# Side-chain edits in a minibinder against a Halorubrum cupin

Target, a cupin domain-containing protein from Halorubrum: MSDTDHAGPVVKRGEDVSYEPVDAAEGLSKGVLVDESDGAPTFAMRRFELAPGAAVPRHTNAVEHEQYVLAGEYVVGIGDEEHAVSAGDALLIPAGVEHWYRNAGDEAGAFICAVPNGDDAIELVE

Starting binder, 85 residues: HRRRRILRLNLDILDASRPEMVRDFDEFFEAVRDGLLVISLERKQQIFRIFELFFENQAAALPPGDAARMRRRLAELRRILEAQQ

Here is the predicted structure of the unmutated complex.
Amino acid sequence: MSDTDHAGPVVKRGEDVSYEPVDAAEGLSKGVLVDESDGAPTFAMRRFELAPGAAVPRHTNAVEHEQYVLAGEYVVGIGDEEHAVSAGDALLIPAGVEHWYRNAGDEAGAFICAVPNGDDAIELVE
Amino acid sequence: HRRRRILRLNLDILDASRPEMVRDFDEFFEAVRDGLLVISLERKQQIFRIFELFFENQAAALPPGDAARMRRRLAELRRILEAQQ
Repeated sequence: MSDTDHAGPVVKRGEDVSYEPVDAAEGLSKGVLVDESDGAPTFAMRRFELAPGAAVPRHTNAVEHEQYVLAGEYVVGIGDEEHAVSAGDALLIPAGVEHWYRNAGDEAGAFICAVPNGDDAIELVE
Repeated sequence: HRRRRILRLNLDILDASRPEMVRDFDEFFEAVRDGLLVISLERKQQIFRIFELFFENQAAALPPGDAARMRRRLAELRRILEAQQ
């Protein structure tokens, strides 16, 4: 049978993606679609779902995020601007820019988020 | 007996639990305090802001001891970084 430890093409079935609640953002859930553990060396692809009433607090990231809205209508704060978004819209959130999300509607929102593999490894000398 | 190692930080609140964020903040604080990081001031300020926003949003959900320590260490870290400008 196949050896899933080998680098190569990956197709994940949608029903096999595990979604987890995000601790710091009630009503937000995250599913990792493909990432470095699948052999993707440059960036991770994740899908987020924003339940009705979900609010993601203001935060910032060390790397940029590219996003594509799959479903719903919700508001994204990016820096000093607010943007209503809906299915088919694409977003760039530059590294270091503060942002937040709010789904005040009656339907779930969903988006894909592409994020570079981390600049989270920091060298120190001790 | 000096050595190099990699400090890995959870820099996205969407990827980490609250305990993981507190633990990583403490490691970052200690590394900055002790002058161990080989990154720019700008990079330290970016990382500081990530933890600052986390605390602003999550302090009430942290154990009281963790919240008190993080509050004190954020204040000290701000002073350290401002002195390096």

The target's last strand, Ala121 to Glu126, paired with a strand of the binder. A binder loop reached toward target Leu28, Lys30, Arg46 and Phe48, while the binder's second helix lay along the target loop containing Pro57 to Asn61.

All structures and binding outcomes here were computed, not measured. Each variant was made from the best design so far, called the reference, and compared with it. Edits were carried forward only where stated.

## 1. Positions 16 and 37

Two binder loops received glycine in place of Ala16, which grazed target Asp23, and phenylalanine in place of Leu37, which rested on target Leu124. Predicted binding was essentially unchanged. The ring also reached target Ile122, but binder Val38 lost its backbone hydrogen bond to target Glu123, perhaps offsetting the gain.

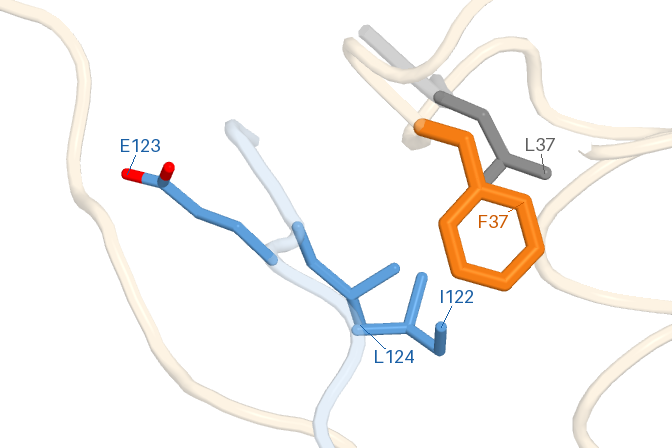
Phenylalanine (orange) in place of Leu37 (gray), with target Ile122, Glu123 and Leu124 (blue). These views use one predicted model apiece and draw its polar contacts as dashes; the text counts only contacts that most of the models share.

## 2. Positions 13 and 37

This variant had proline in place of Ile13, a loop residue touching target Ala24 and His59, and alanine in place of Leu37, which met target Leu124. It was predicted to bind more tightly and became the reference, carrying both edits forward.

Pro13 kept the His59 contact, while Ala37 only skimmed the target. Binder Leu14, Phe28 and Ile50 gained contacts with target His59, Ile122 and Ala62, respectively, although some polar contacts disappeared. Proline may have stiffened the loop, or alanine allowed a closer fit; neither edit was tested alone.

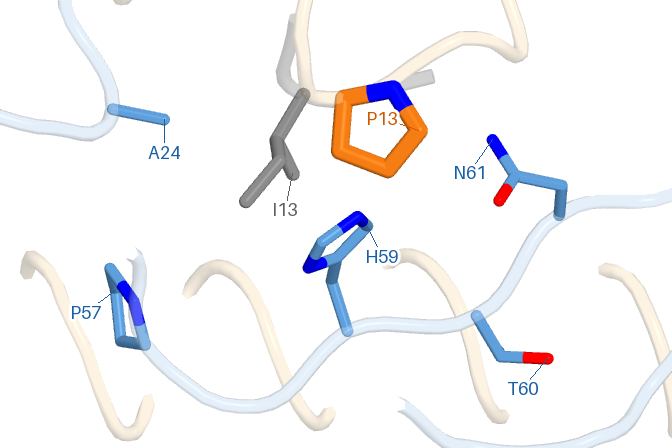
Proline in place of Ile13, near target Ala24 and His59.

## 3. Position 9

The edit was phenylalanine in place of Leu9, just past the binder's strand, where leucine touched target Ile122 and shared a backbone hydrogen bond with target Asp120. Predicted binding was weaker. Both contacts survived, so they did not explain the result; the rigid ring may have fitted less well.

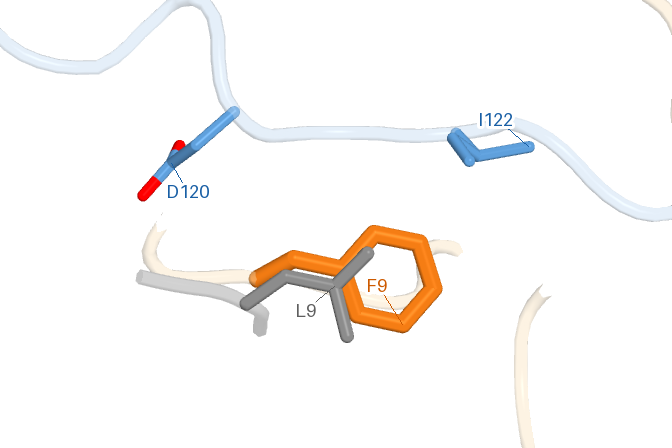
Phenylalanine in place of Leu9, with target Asp120 and Ile122.

## 4. Positions 9 and 49

Valine in place of Leu9, beside target Ile122, accompanied glutamine in place of Arg49, a second-helix residue salt-bridged to target Glu98. Together they were expected to reduce affinity. Valine kept leucine's contacts, glutamine hydrogen-bonded to Glu98, and binder Ile50 and Leu53 lost contact with target Thr60. Either the shorter side chain at 9 or the missing charge pair could have been responsible.

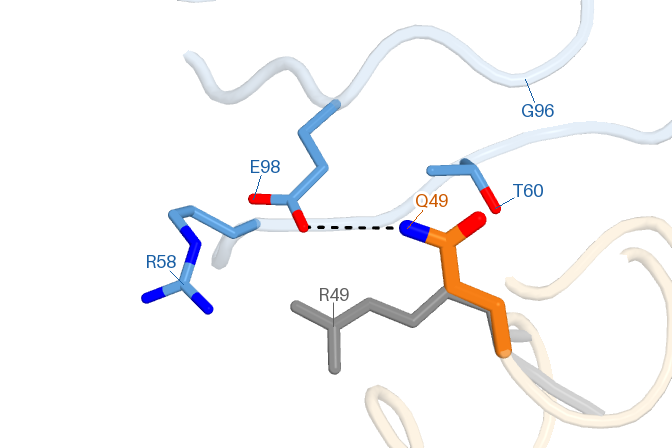
Glutamine in place of Arg49, with target Arg58, Thr60 and Glu98.

## 5. Positions 7 and 16

The binder took alanine in place of Leu7, a strand residue lying against target Leu124, and lysine in place of Ala16, at the fringe of target Asp23. Predicted binding was much weaker. Ala7 maintained strand pairing but no longer reached Leu124, while Lys16 stayed peripheral. Lost hydrophobic packing seemed the likelier cause, though it was not isolated.

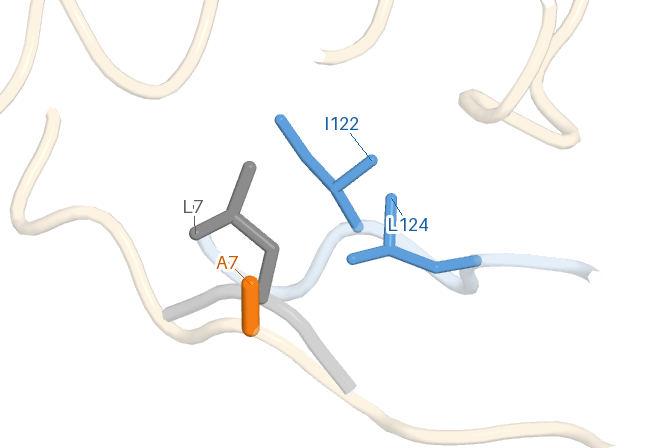
Alanine in place of Leu7, with target Ile122 and Leu124.

## 6. Position 53

The second helix received methionine in place of Leu53, which sat against target His59, Thr60 and Glu98. The variant was predicted to bind more weakly. Methionine kept those neighbors and added target Arg58, so the cost may have come from holding a more flexible side chain still.

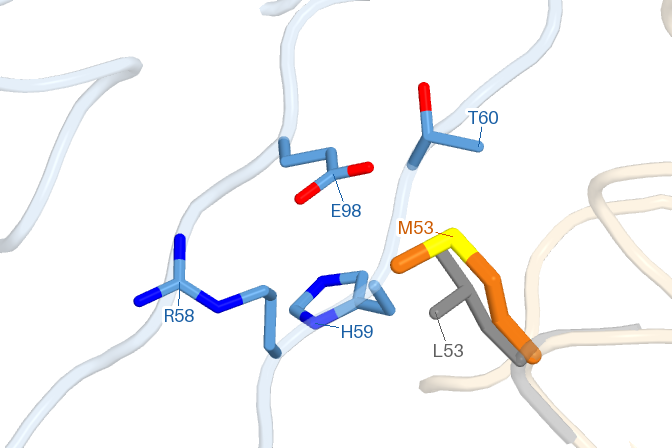
Methionine in place of Leu53, with target Arg58, His59, Thr60 and Glu98.

## 7. Position 57

Further along that helix came isoleucine in place of Asn57, which touched target Pro57 and hydrogen-bonded to the backbone of target Arg58. This edit was expected to reduce affinity sharply. Isoleucine touched both residues, but its side chain could not hydrogen-bond, probably leaving a target backbone group without a partner.

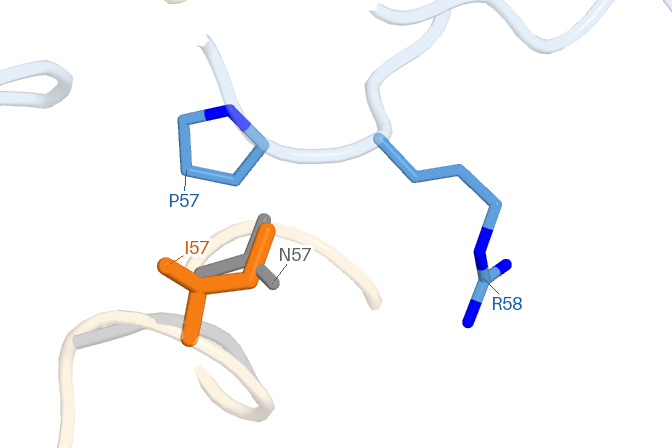
Isoleucine in place of Asn57, with target Pro57 and Arg58.

## 8. Position 50

This variant had leucine in place of Ile50, a second-helix residue nestled against target Thr60, Asn61 and Ala62. Predicted binding was weaker. Leucine hardly reached them, and binder Ile47 and Leu53 also lost contacts. Since the two residues are isomers, the position of the branch probably mattered.

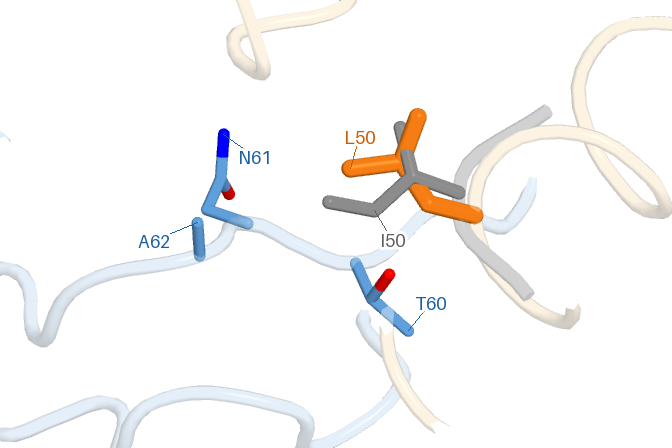
Leucine in place of Ile50, with target Thr60, Asn61 and Ala62.

## 9. Positions 18 and 57

The edits were histidine in place of Arg18, hydrogen-bonded from the first helix to target Asp23, and tryptophan in place of Asn57, bonded to the backbone of target Arg58. The variant was predicted to bind more weakly. Both positions lost their hydrogen bonds. Tryptophan leaned on target Ala24 and Pro57, which may have compensated in part.

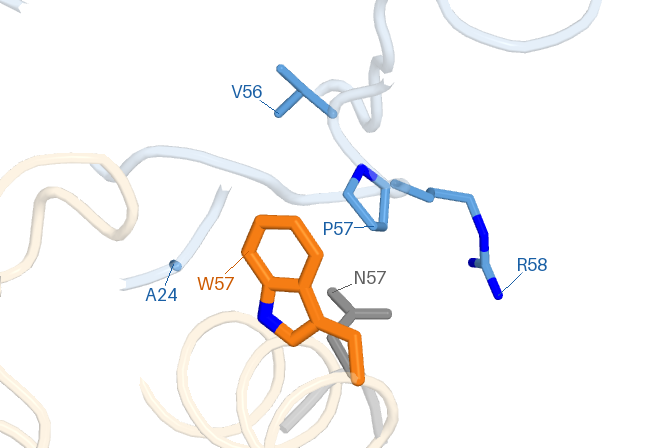
Tryptophan in place of Asn57, with target Ala24, Pro57 and Arg58.

## 10. Positions 4 and 14

Valine in place of Arg4, a strand residue salt-bridged to target Glu123, came with tyrosine in place of Leu14, a loop residue among target Val22, Leu28, Phe48 and His59. Predicted binding was far weaker. The salt bridge vanished, while tyrosine reached target Val56 and hydrogen-bonded to His59. The lost charge pair or a bulky, polar ring in a largely hydrophobic pocket could have explained it.

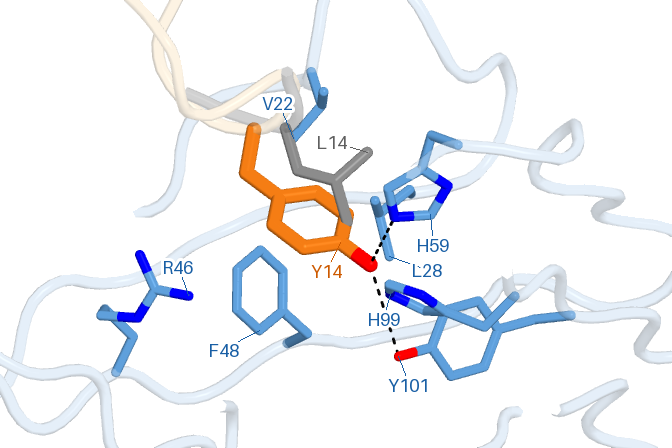
Tyrosine in place of Leu14, with target Val22, Leu28, Phe48 and His59.

## 11. Positions 18 and 80

The binder received aspartate in place of Arg18, which bonded to target Asp23, and leucine in place of Ile80, a third-helix residue without lasting target contact. Expected affinity stayed about level. Asp18 retained a hydrogen bond through its own backbone despite facing a like charge, and Leu80 remained off the interface. The arginine side chain thus appeared dispensable.

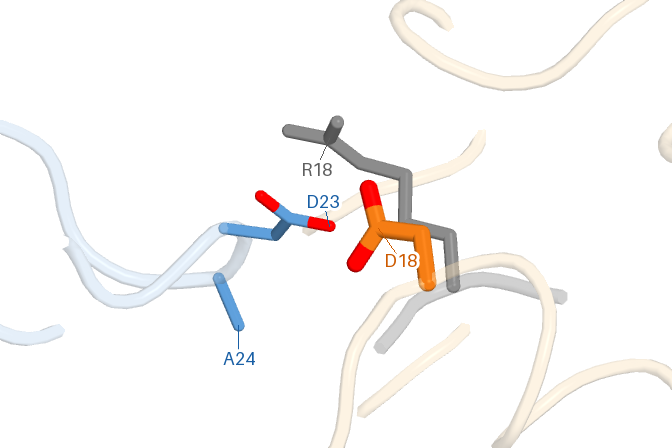
Aspartate in place of Arg18, with target Asp23 and Ala24.

## 12. Position 9

The edit was tyrosine in place of Leu9, the neighbor of target Asp120 and Ile122. The variant was predicted to bind much more weakly. Both contacts persisted, leaving the cause uncertain. Tyrosine fared worse than phenylalanine, possibly because burying a hydroxyl added to the cost of accommodating a ring.

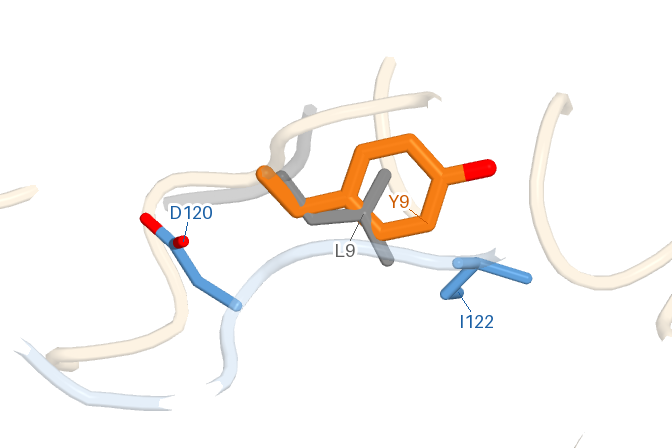
Tyrosine in place of Leu9, with target Asp120 and Ile122.

## 13. Positions 3 and 9

Phenylalanine went in place of both Arg3, whose backbone paired with target Glu126, and Leu9, beside target Ile122. Predicted binding was weaker. Both positions kept their contacts, although binder Leu14 lost target Phe48. Phe9 alone had given a similar outcome, suggesting that Phe3 offered no rescue.

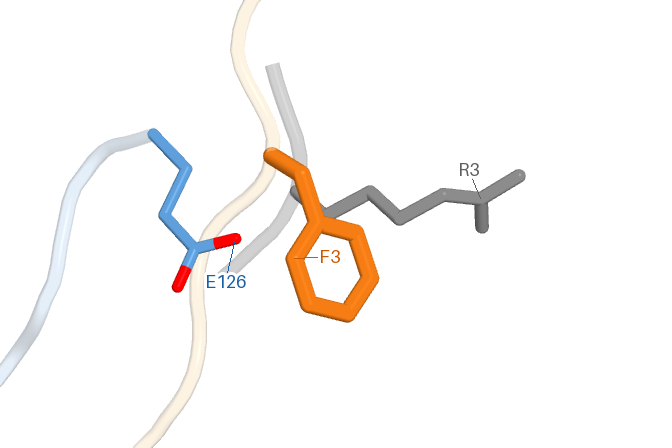
Phenylalanine in place of Arg3, with target Glu126.

## 14. Position 15

A binder loop took leucine in place of Asp15, which formed a salt bridge with target Lys30. The edit was expected to reduce affinity. Leucine still touched the lysine and no other contacts changed, pointing to the lost charge pair as the likely cause.

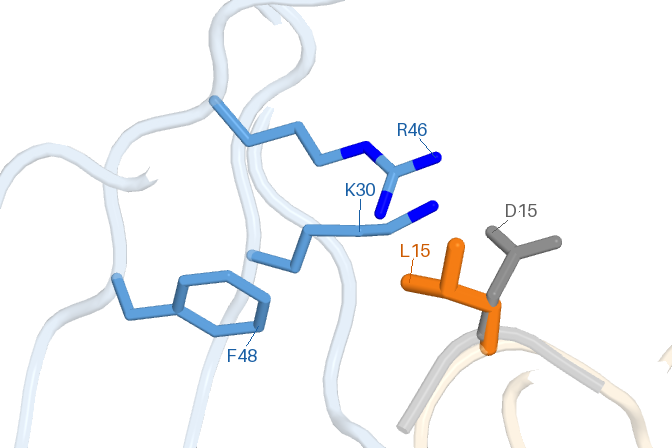
Leucine in place of Asp15, with target Lys30, Arg46 and Phe48.

## 15. Positions 5 and 53

This variant combined leucine in place of Arg5, which touched target Leu124 and salt-bridged to target Glu126, with phenylalanine in place of Leu53, against target His59, Thr60 and Glu98. It was predicted to bind far more weakly. Leu5 kept strand pairing but lost the salt bridge and Leu124 packing, while Phe53 added target Arg58. Those losses, an ill-fitting ring, or both may have contributed.

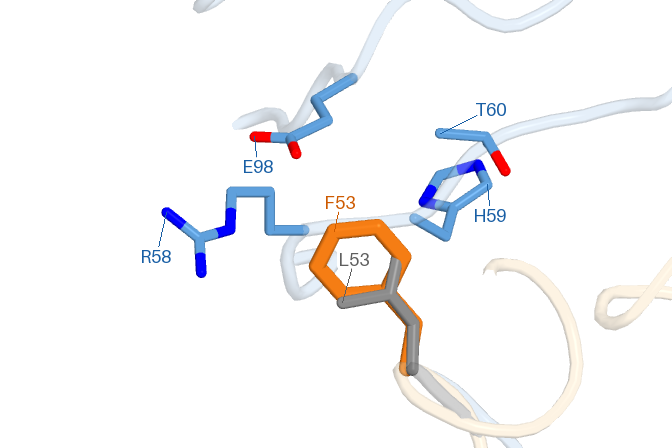
Phenylalanine in place of Leu53, with target Arg58, His59, Thr60 and Glu98.

## 16. Positions 36 and 46

The edits were glutamate in place of Leu36, a loop residue against target Glu126, and aspartate in place of Gln46, which brushed target Ala62 from the second helix. Predicted binding was weaker. Glu36 kept a backbone bond to target Val125 but brought negative charge beside Glu126, and Asp46 made no stable contact. Repulsion was a plausible cause, though the edits were not separated.

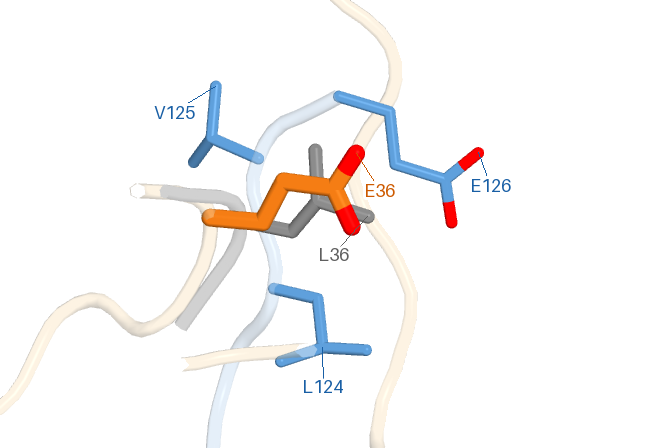
Glutamate in place of Leu36, with target Leu124, Val125 and Glu126.

## 17. Position 38

The same loop received glutamate in place of Val38, which touched target Glu123 and Val125. Predicted binding hardly changed. Glutamate lost the packing against Glu123 but kept the backbone hydrogen bond to it and the Val125 contact, which apparently sufficed.

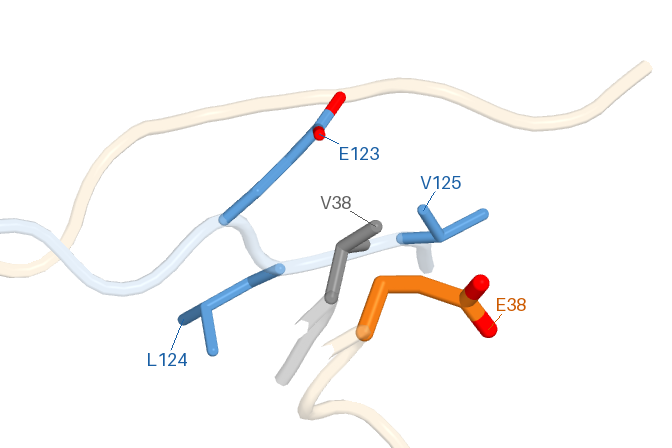
Glutamate in place of Val38, with target Glu123, Leu124 and Val125.

## 18. Position 19

The first helix took glutamate in place of Pro19, which had no persistent target contact. The edit was expected to enhance affinity, and this variant became the reference. Glu19 also stayed off the target, so contacts offered no explanation. It may have acted indirectly, through the helix or the preceding binding loop.

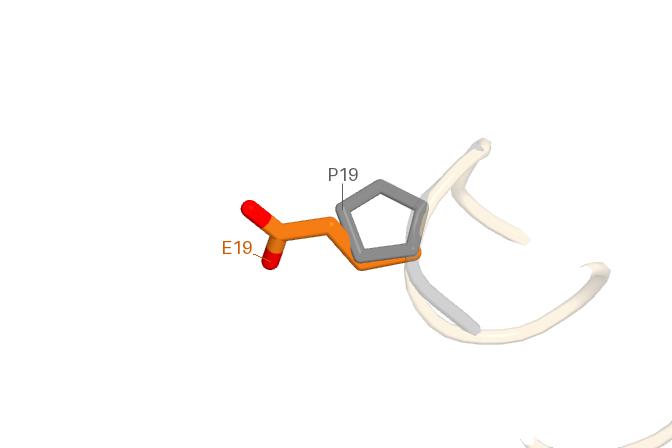
Glutamate in place of Pro19, with no target residue near enough to draw.

## 19. Positions 8 and 13

Proline in place of Arg8, a strand residue salt-bridged to target Asp120, accompanied glycine in place of Pro13, which touched target His59. Predicted binding was much weaker. Both interactions disappeared, and binder Ile6 lost target Ala121. Proline may have distorted the strand and glycine loosened the loop, in unknown proportions.

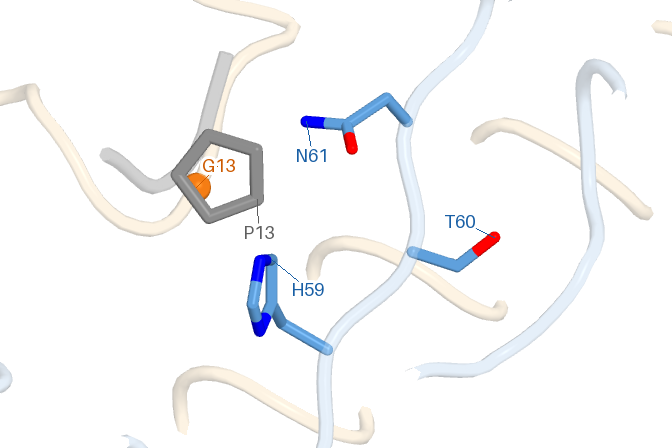
Glycine in place of Pro13, with target His59, Thr60 and Asn61.

## The final design and the target's preferences

Variant 18 was the best overall, with proline in place of Ile13, glutamate in place of Pro19 and alanine in place of Leu37. It was predicted to bind much more tightly than the starting design, through a confidently modelled interface.

Final binder: HRRRRILRLNLDPLDASREEMVRDFDEFFEAVRDGLAVISLERKQQIFRIFELFFENQAAALPPGDAARMRRRLAELRRILEAQQ

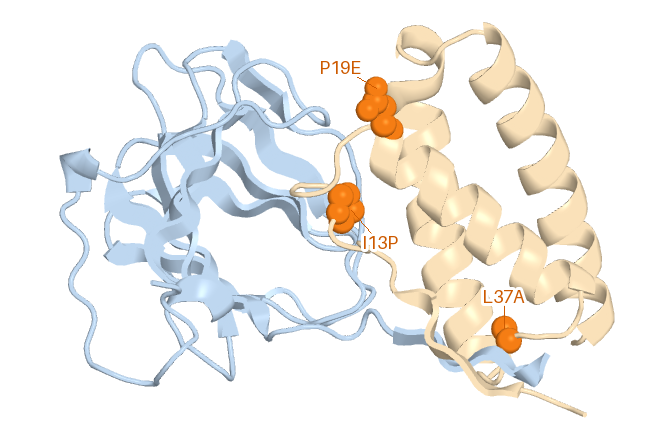
The final complex, with the target pale blue, the binder pale orange and the changed side chains as orange spheres.

The predictions favored a binder strand paired with the target's last strand, with Leu7 and Leu9 covering target Leu124 and Ile122. Binder Arg4, Arg5 and Arg8 complemented the acidic residues there, although each was replaced only alongside another edit. In the binder's loop, the preferred pattern was hydrophobic Leu14 in the pocket and acidic Asp15 facing target Lys30. Its second helix did best with branched aliphatic Ile50 and Leu53, Arg49 opposite target Glu98, and Asn57 bonding to the target backbone.

The models also favored binder Pro13 with Ala37, and Glu19 outside the interface, while binder positions 18 and 38 tolerated acidic residues. They disfavored aromatic rings at binder position 9, reshaped side chains at 50 and 53, hydrophobic replacements at 15 and 57, and possibly negative charge at 36.